The target is a heavy-metal-associated domain-containing protein from an unclassified Mesorhizobium.

Target sequence: MPQRHAPQVTGCAPHVEIEQIHSDANSGESYRAMPIVPVIEKNMKTTTFKIEGMNCDGCANTIKTLVESEPGVQMATVSFEEGQARILYDPQSTGEDRLVAVIQKPGFRVAGRY

Starting minibinder sequence: GPGGLSPDEMMQLAYSFYQSFKELARRGMSRRMARRAKRAKERLLRRLGREIERRRDREIRREMREVRRRFRRRMNRILRRYLQ

Co-folded model of the target and the binder:
Amino acid sequence: MPQRHAPQVTGCAPHVEIEQIHSDANSGESYRAMPIVPVIEKNMKTTTFKIEGMNCDGCANTIKTLVESEPGVQMATVSFEEGQARILYDPQSTGEDRLVAVIQKPGFRVAGRY
Amino acid sequence: GPGGLSPDEMMQLAYSFYQSFKELARRGMSRRMARRAKRAKERLLRRLGREIERRRDREIRREMREVRRRFRRRMNRILRRYLQ
Repeated sequence: MPQRHAPQVTGCAPHVEIEQIHSDANSGESYRAMPIVPVIEKNMKTTTFKIEGMNCDGCANTIKTLVESEPGVQMATVSFEEGQARILYDPQSTGEDRLVAVIQKPGFRVAGRY
Repeated sequence: GPGGLSPDEMMQLAYSFYQSFKELARRGMSRRMARRAKRAKERLLRRLGREIERRRDREIRREMREVRRRFRRRMNRILRRYLQ
């Protein structure tokens, strides 16, 4: 049966009363206000590469798409102006050397890592 | 600094939050749960926005605004199944 979770942020947003069309989940009342508990300490890694050979914004999108197609990569952002890619990935599925190879295969050069 | 999130930490936080959304969707959300999740999402995105705008580096701010926008879109796509 339905659940009721989610704490309100104190002072951040107007409290919106949701009529409880209930339902059984009231038995877990203290937990109802917390449907999402983000955990910063996930087993994910970020790496930033310095990339040479990006001559246009289309190159940045190409790199982003290519990297995000790699298993274990959740998101990449690519700055054409800085020549940099920041990649969020699962280190048990891929690694920096693999990601460098992925970027270099179409002809871009990874000139540095951070 | 001690009170701020690095760009890497902001990206990881947004991802962790999105993973929690996916788990709620996998288990099934009531309309009430989805409304509460929507409010929690809005709270997180506002906090990320404030953290982003504190950064001195304009390119970092621009990059992190993209991260925030893309995770917002991912979470909104999940919520559409339950609120529309």

All structures and binding effects described here come from computation, not measurement.

The first variant combines F21M in the binder's first helix with R43F in its second, and is predicted to weaken binding greatly. The original F21 only grazes target I36, and R43 has no lasting contact with the target. The variant has no reliable bound model, and these sparse contacts do not explain the loss. The starting design remains the running best.

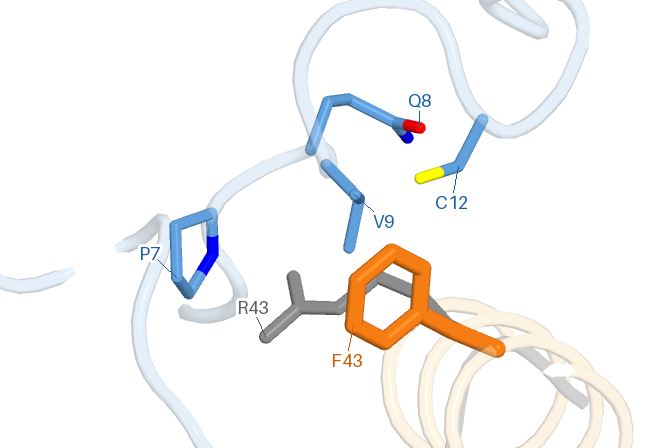
R43F near target P7, Q8, V9 and C12, with the old side chain in gray, the new one in orange and target residues in blue. Each close-up shows one of several predicted models, with close polar atoms joined by dashes; the discussion ignores those that don't recur across predictions.

Pairing E63R with V67I in the third helix is predicted to diminish binding sharply. Binder E63 hydrogen-bonds to target T77 and forms a salt bridge with target R86, while V67 rests against target M75. The variant cannot be placed with confidence. Reversing the charge at position 63 plausibly turns attraction to R86 into repulsion, although the bulkier isoleucine may also contribute.

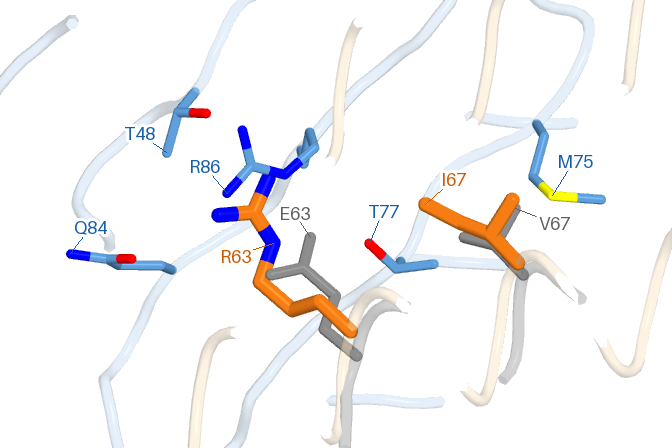
E63R and V67I overlaid on the earlier complex, with target M75, T77 and R86.

With L13V in the first helix and R32V in the second, predicted binding is much weaker. Binder L13 has no stable contact, and binder R32 lies near a like charge, the target's own R32. Removing that repulsion might seem helpful, yet no dependable bound arrangement emerges. One possible cost is that valine, branched close to the backbone, suits helices less well than either original residue.

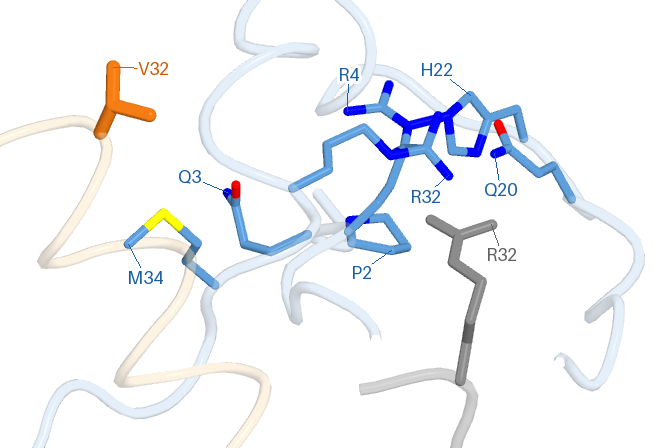
R32V overlaid on the earlier complex, with target H22, R32 and M34.

The mutations R32L and R62M, in the second and third helices, are predicted to weaken binding severely. Leucine also removes the positive charge near target R32, and methionine replaces an arginine with no persistent contact. Again the binder's placement is uncertain. Leucine is comfortable in helices, so valine's branching cannot account for both results, and the contacts offer no clear cause.

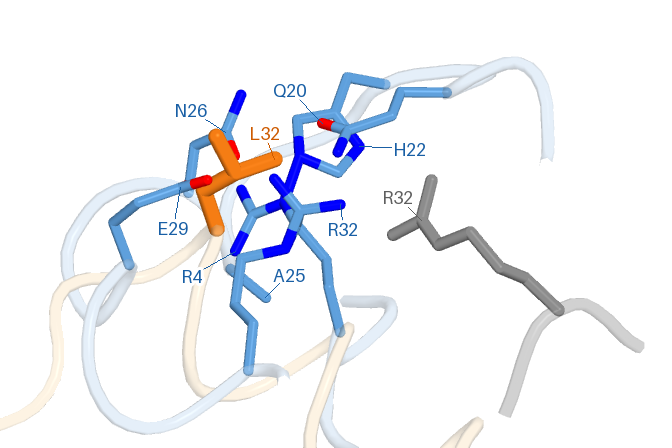
R32L overlaid on the earlier complex, with target Q20, H22 and R32.

On its own, M11L is predicted to diminish binding greatly. From the first helix, binder M11 lies against target M75, R86 and L88, and with leucine there is no credible model of the complex. Both side chains are hydrophobic and similar in size, which suggests that shape matters here. Methionine's flexible, unbranched chain may fit this surface in a way that forked leucine cannot.

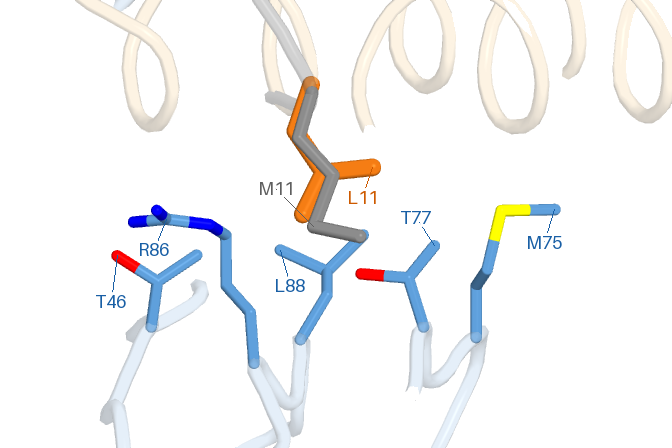
M11L overlaid on the earlier complex, with target M75, R86 and L88.

R68W, in the third helix, is predicted to boost binding. Neither the arginine nor the tryptophan keeps up a contact with the target, but the binder settles into a different position. Any benefit is therefore probably indirect, perhaps through the way the binder's helices sit together. This variant becomes the running best, and W68 is carried forward.

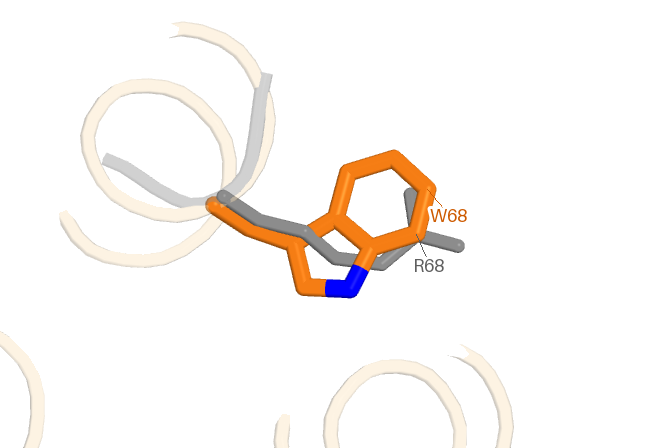
R68W with the old binder overlaid on the new complex, where no target residue is near enough to draw.

Combining R27A in the first helix with E59R in the third leaves predicted binding essentially unchanged. Position 27 makes no regular contact with either side chain. Binder E59 lies against target E81 and E82, with its negative charge close to E81, whereas R59 forms a salt bridge with E82 as the binder shifts. The better charge match brings no net gain in this pair, and neither mutation is kept.

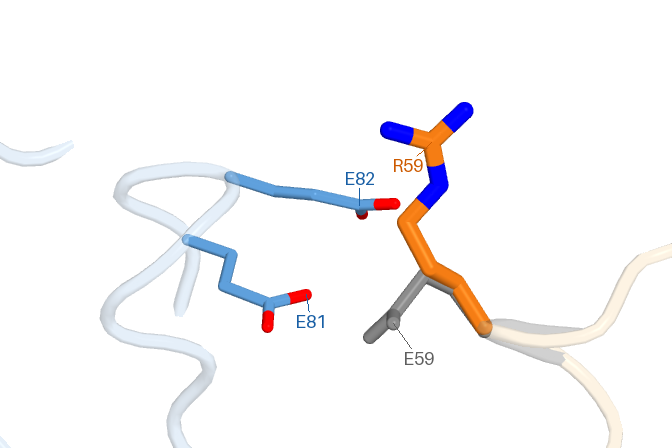
E59R with target E81 and E82.

A variant carrying F17I in the first helix and L44Y in the second is predicted to weaken binding substantially. In the running best, binder F17 sits against target I36 and P38, and L44 against target P14. The binder moves in the variant, leaving I17 without a steady partner and Y44 just brushing I36. Lost hydrophobic packing may be responsible, but the two mutations' effects cannot be separated.

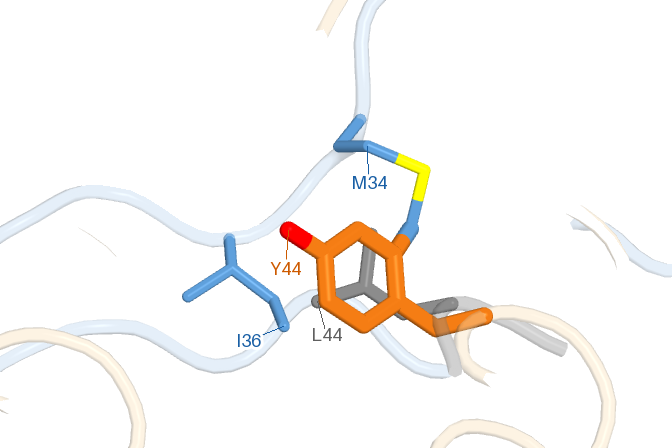
L44Y with target M34 and I36.

S16E, in the first helix, is predicted to diminish binding drastically. Binder S16 nestles against target P38 and V39 and hydrogen-bonds to the backbone of V39. With glutamate, no bound position can be trusted. A small hydroxyl side chain suits such a close approach to a loop, whereas a longer, charged one probably crowds it and cannot reproduce the bond.

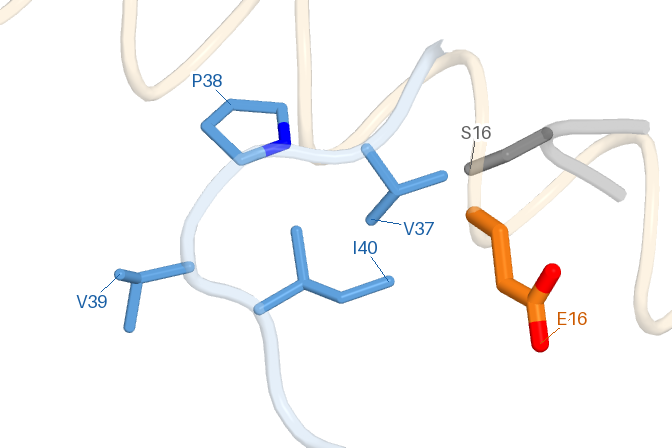
S16E with target V37, P38, V39 and I40.

When M11L is joined by R36K in the second helix, predicted binding weakens greatly. In the running best, binder M11 reaches across target M75, A76, T77, R86 and L88, while R36 only skims target A33. The variant yields no convincing complex. Lysine preserves the charge at a marginal contact, so M11L, already costly alone, is the likelier cause.

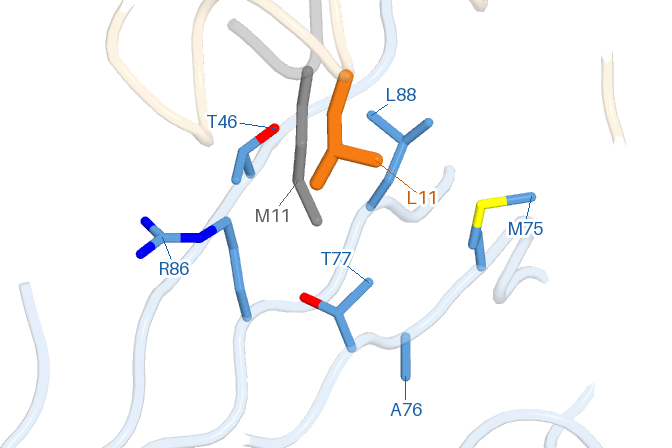
M11L with target M75, A76, T77, R86 and L88.

The first-helix mutation Q12F is predicted to weaken binding by a wide margin. Binder Q12 hydrogen-bonds to target T46 and to the backbone of target M44, and also leans on target L88. The variant's binding arrangement is unresolved. Phenylalanine can make neither hydrogen bond, and its ring may be too bulky for the space, even with hydrophobic neighbors nearby.

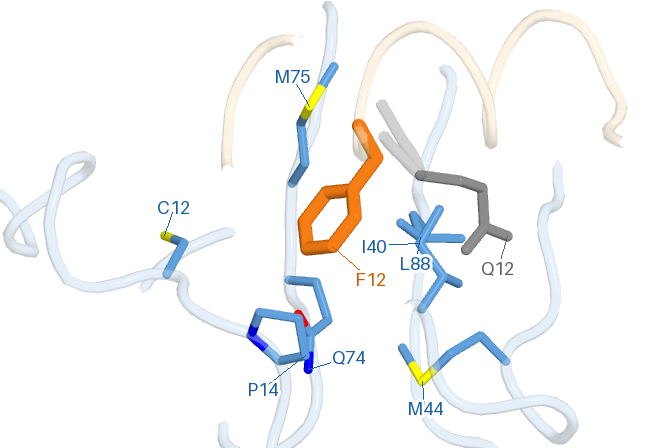
Q12F with target I40, M44 and L88.

Together, E9H in the first helix and R58Q in the third make no appreciable difference to predicted binding. Position 9 has no consistent contact before or after. Binder R58 forms a salt bridge with target E81, which disappears with glutamine as the binder repositions. That bridge appears dispensable, at least in this combination, and the running best stays as it is.

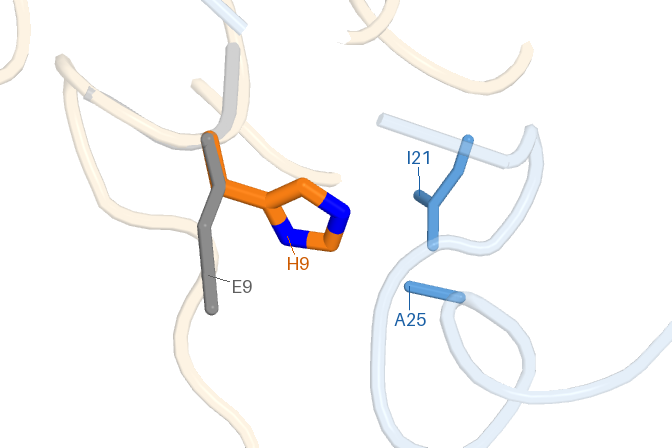
E9H with target I21 and A25.

E66Q, in the third helix, is predicted to diminish binding. Binder E66 forms a salt bridge with target K64 and rests on target T77, but Q66 makes only glancing contact with target M75 and T77. The binder shifts, and its R70 loses a hydrogen bond to the backbone of target A76. Since glutamine is nearly the same size as glutamate, the negative charge seems to be what holds this stretch in place.

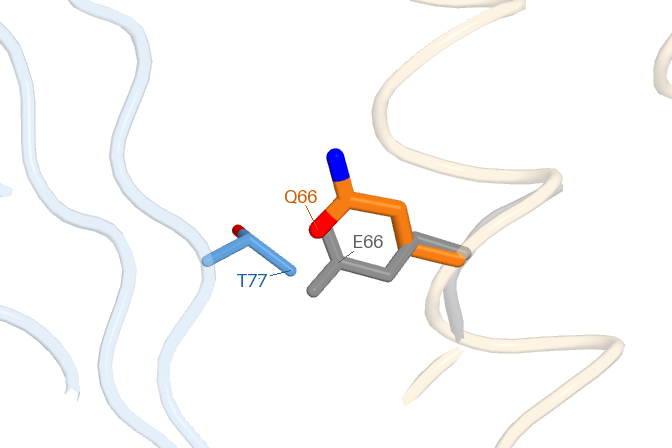
E66Q with target T77.

Shortening a second-helix side chain with L48A is predicted to weaken binding markedly. Binder L48 has only a faint contact with target P14, and alanine has none. The binder also moves, and its E63 no longer packs against target R86. So slight a direct contact hardly explains the loss, which suggests that the larger side chain helps support the binder's shape.

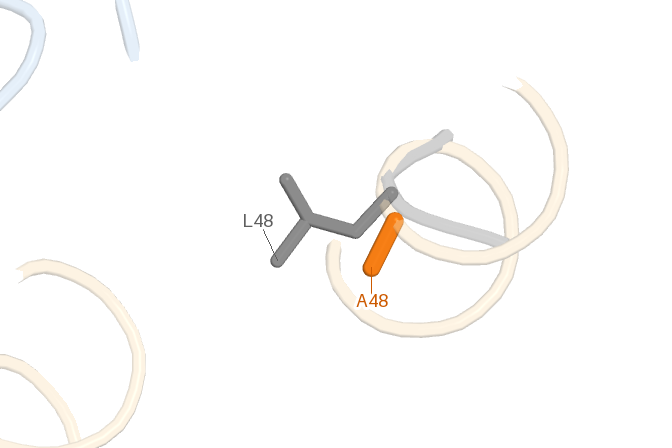
L48A with the old binder overlaid on the new complex, where no target residue is near enough to draw.

Making D8G and M11L together in the first helix is predicted to diminish binding severely. Binder D8 lies against target T46 and forms a salt bridge with target R86, the residue that M11 also touches. No reliable complex is obtained. Glycine removes the charge and may loosen the helix, but M11L could account for the result by itself, so the cost of D8G is unknown.

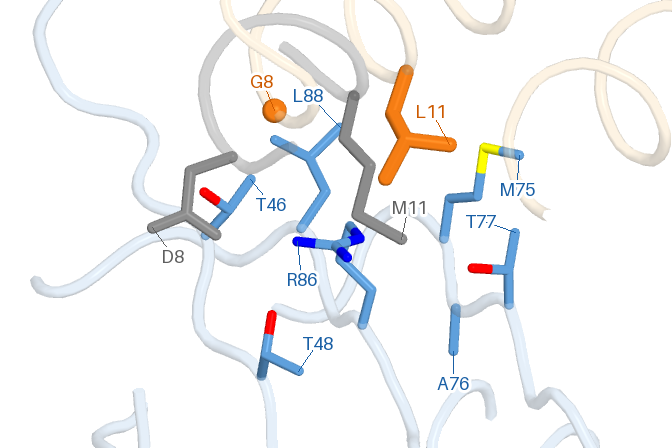
D8G and M11L with target T46, M75, R86 and L88.

The combination of F17V and L48M is predicted to strengthen binding. Binder F17 packs against target I36 and P38, whereas V17 only brushes P38, and M48 gives up leucine's faint contact with target P14. These reduced contacts do not explain the gain, though the binder does shift. Methionine may retain support that alanine could not, and the tolerance of valine casts more suspicion on L44Y in the earlier F17I variant. Neither mutation can be credited alone, and both enter the running best.

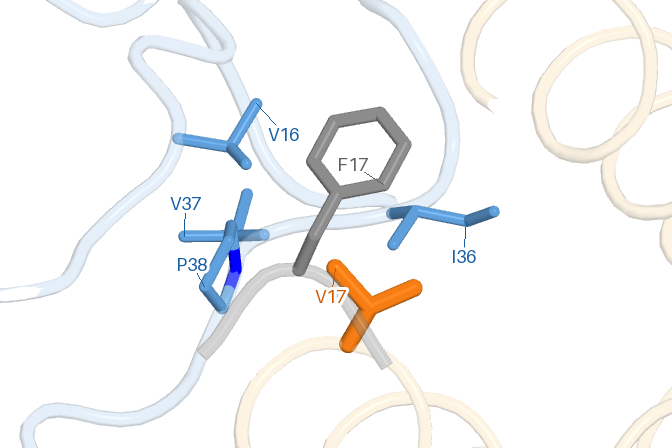
F17V with target I36, V37 and P38.

In this new background, M11L is predicted to weaken binding greatly. Here binder M11 touches target R86 and L88, and L11 keeps both while adding target M75. However, the binder moves: its E66 loses the salt bridge with target K64, and its V67 and R70 come away from M75. A new contact between binder M33 and target M34 evidently does not compensate. Leucine's shape may thus disturb the seating of the third helix even while it packs locally.

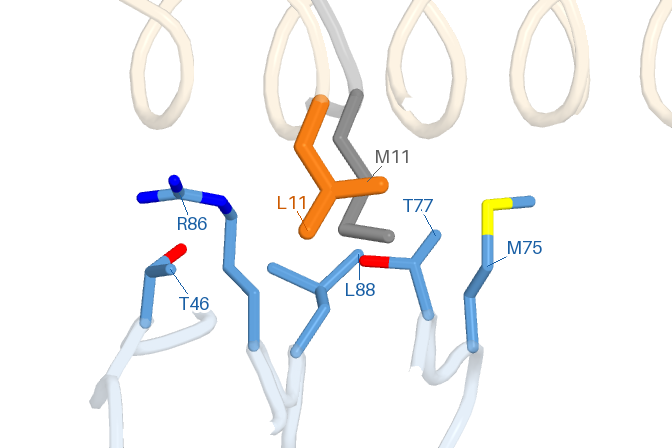
M11L with target T46, M75, R86 and L88.

Introducing S20Q in the first helix and E59A in the third is predicted to boost binding. Binder S20 scarcely reaches target I36, V37 and V39, but the longer Q20 packs against I36 and V37 and hydrogen-bonds to the V37 backbone. A59 keeps contact with target E82 without placing a negative charge beside E81. As the binder adjusts, its L13 also gains packing against target V39 and I40. Both mutations make chemical sense, though their shares are unknown, and this variant becomes the running best.

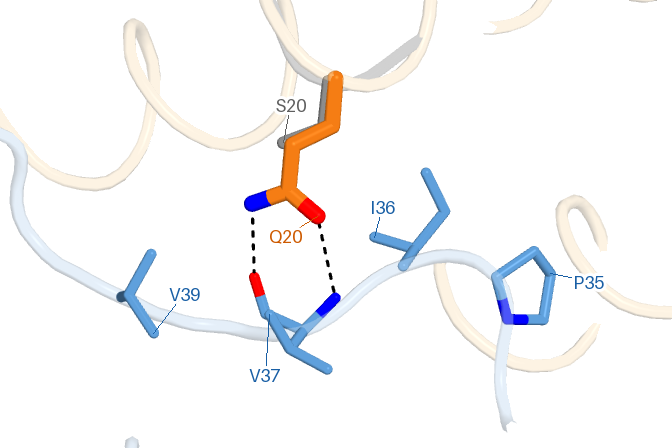
S20Q with target P35, I36, V37 and V39.

The best design overall carries F17V, S20Q, L48M, E59A and R68W. It is predicted to bind far more strongly than the starting design, and its interface is modelled with confidence.

Final sequence: GPGGLSPDEMMQLAYSVYQQFKELARRGMSRRMARRAKRAKERLLRRMGREIERRRDRAIRREMREVWRRFRRRMNRILRRYLQ

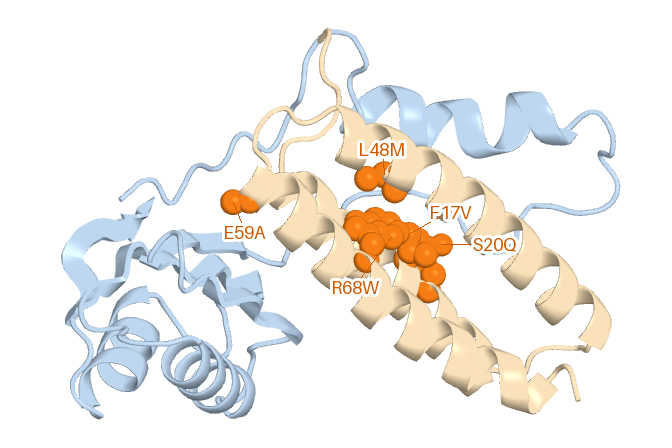
The final complex, with the target in pale blue, the binder in pale orange and side chains that differ from the start as orange spheres.

Against this target, the predictions favor hydrophobic packing on the strand surface around M75 and L88, supplied by binder M11, Y15, V67 and F71. Position 11 prefers flexible methionine to leucine in every background tried. Around that patch, they favor matched charges: binder D8 and E63 face target R86, E66 faces K64, and R70 faces E68. Of these, only E66 is tested alone. Near target E81 and E82, the best design has a neutral residue at binder position 59 and an arginine at 62.

Along the target loop from P35 to I40, the predictions favor a mixture of packing and backbone hydrogen bonds. Binder L13, F21, L24 and L44 provide hydrophobic surface, while a small serine at 16 and a longer glutamine at 20 bond to the backbone. Nearby, glutamine at binder position 12 supplies a hydrogen bond to target T46.

Away from direct contact, the predictions favor tryptophan over arginine at binder position 68 and a substantial hydrophobic side chain at 48. The substitutions to avoid are leucine at 11, phenylalanine at 12, glutamate at 16, alanine at 48 and glutamine at 66. Reversing the charge at 63 or removing it at 32 also warrants caution, although those mutations appear only in pairs.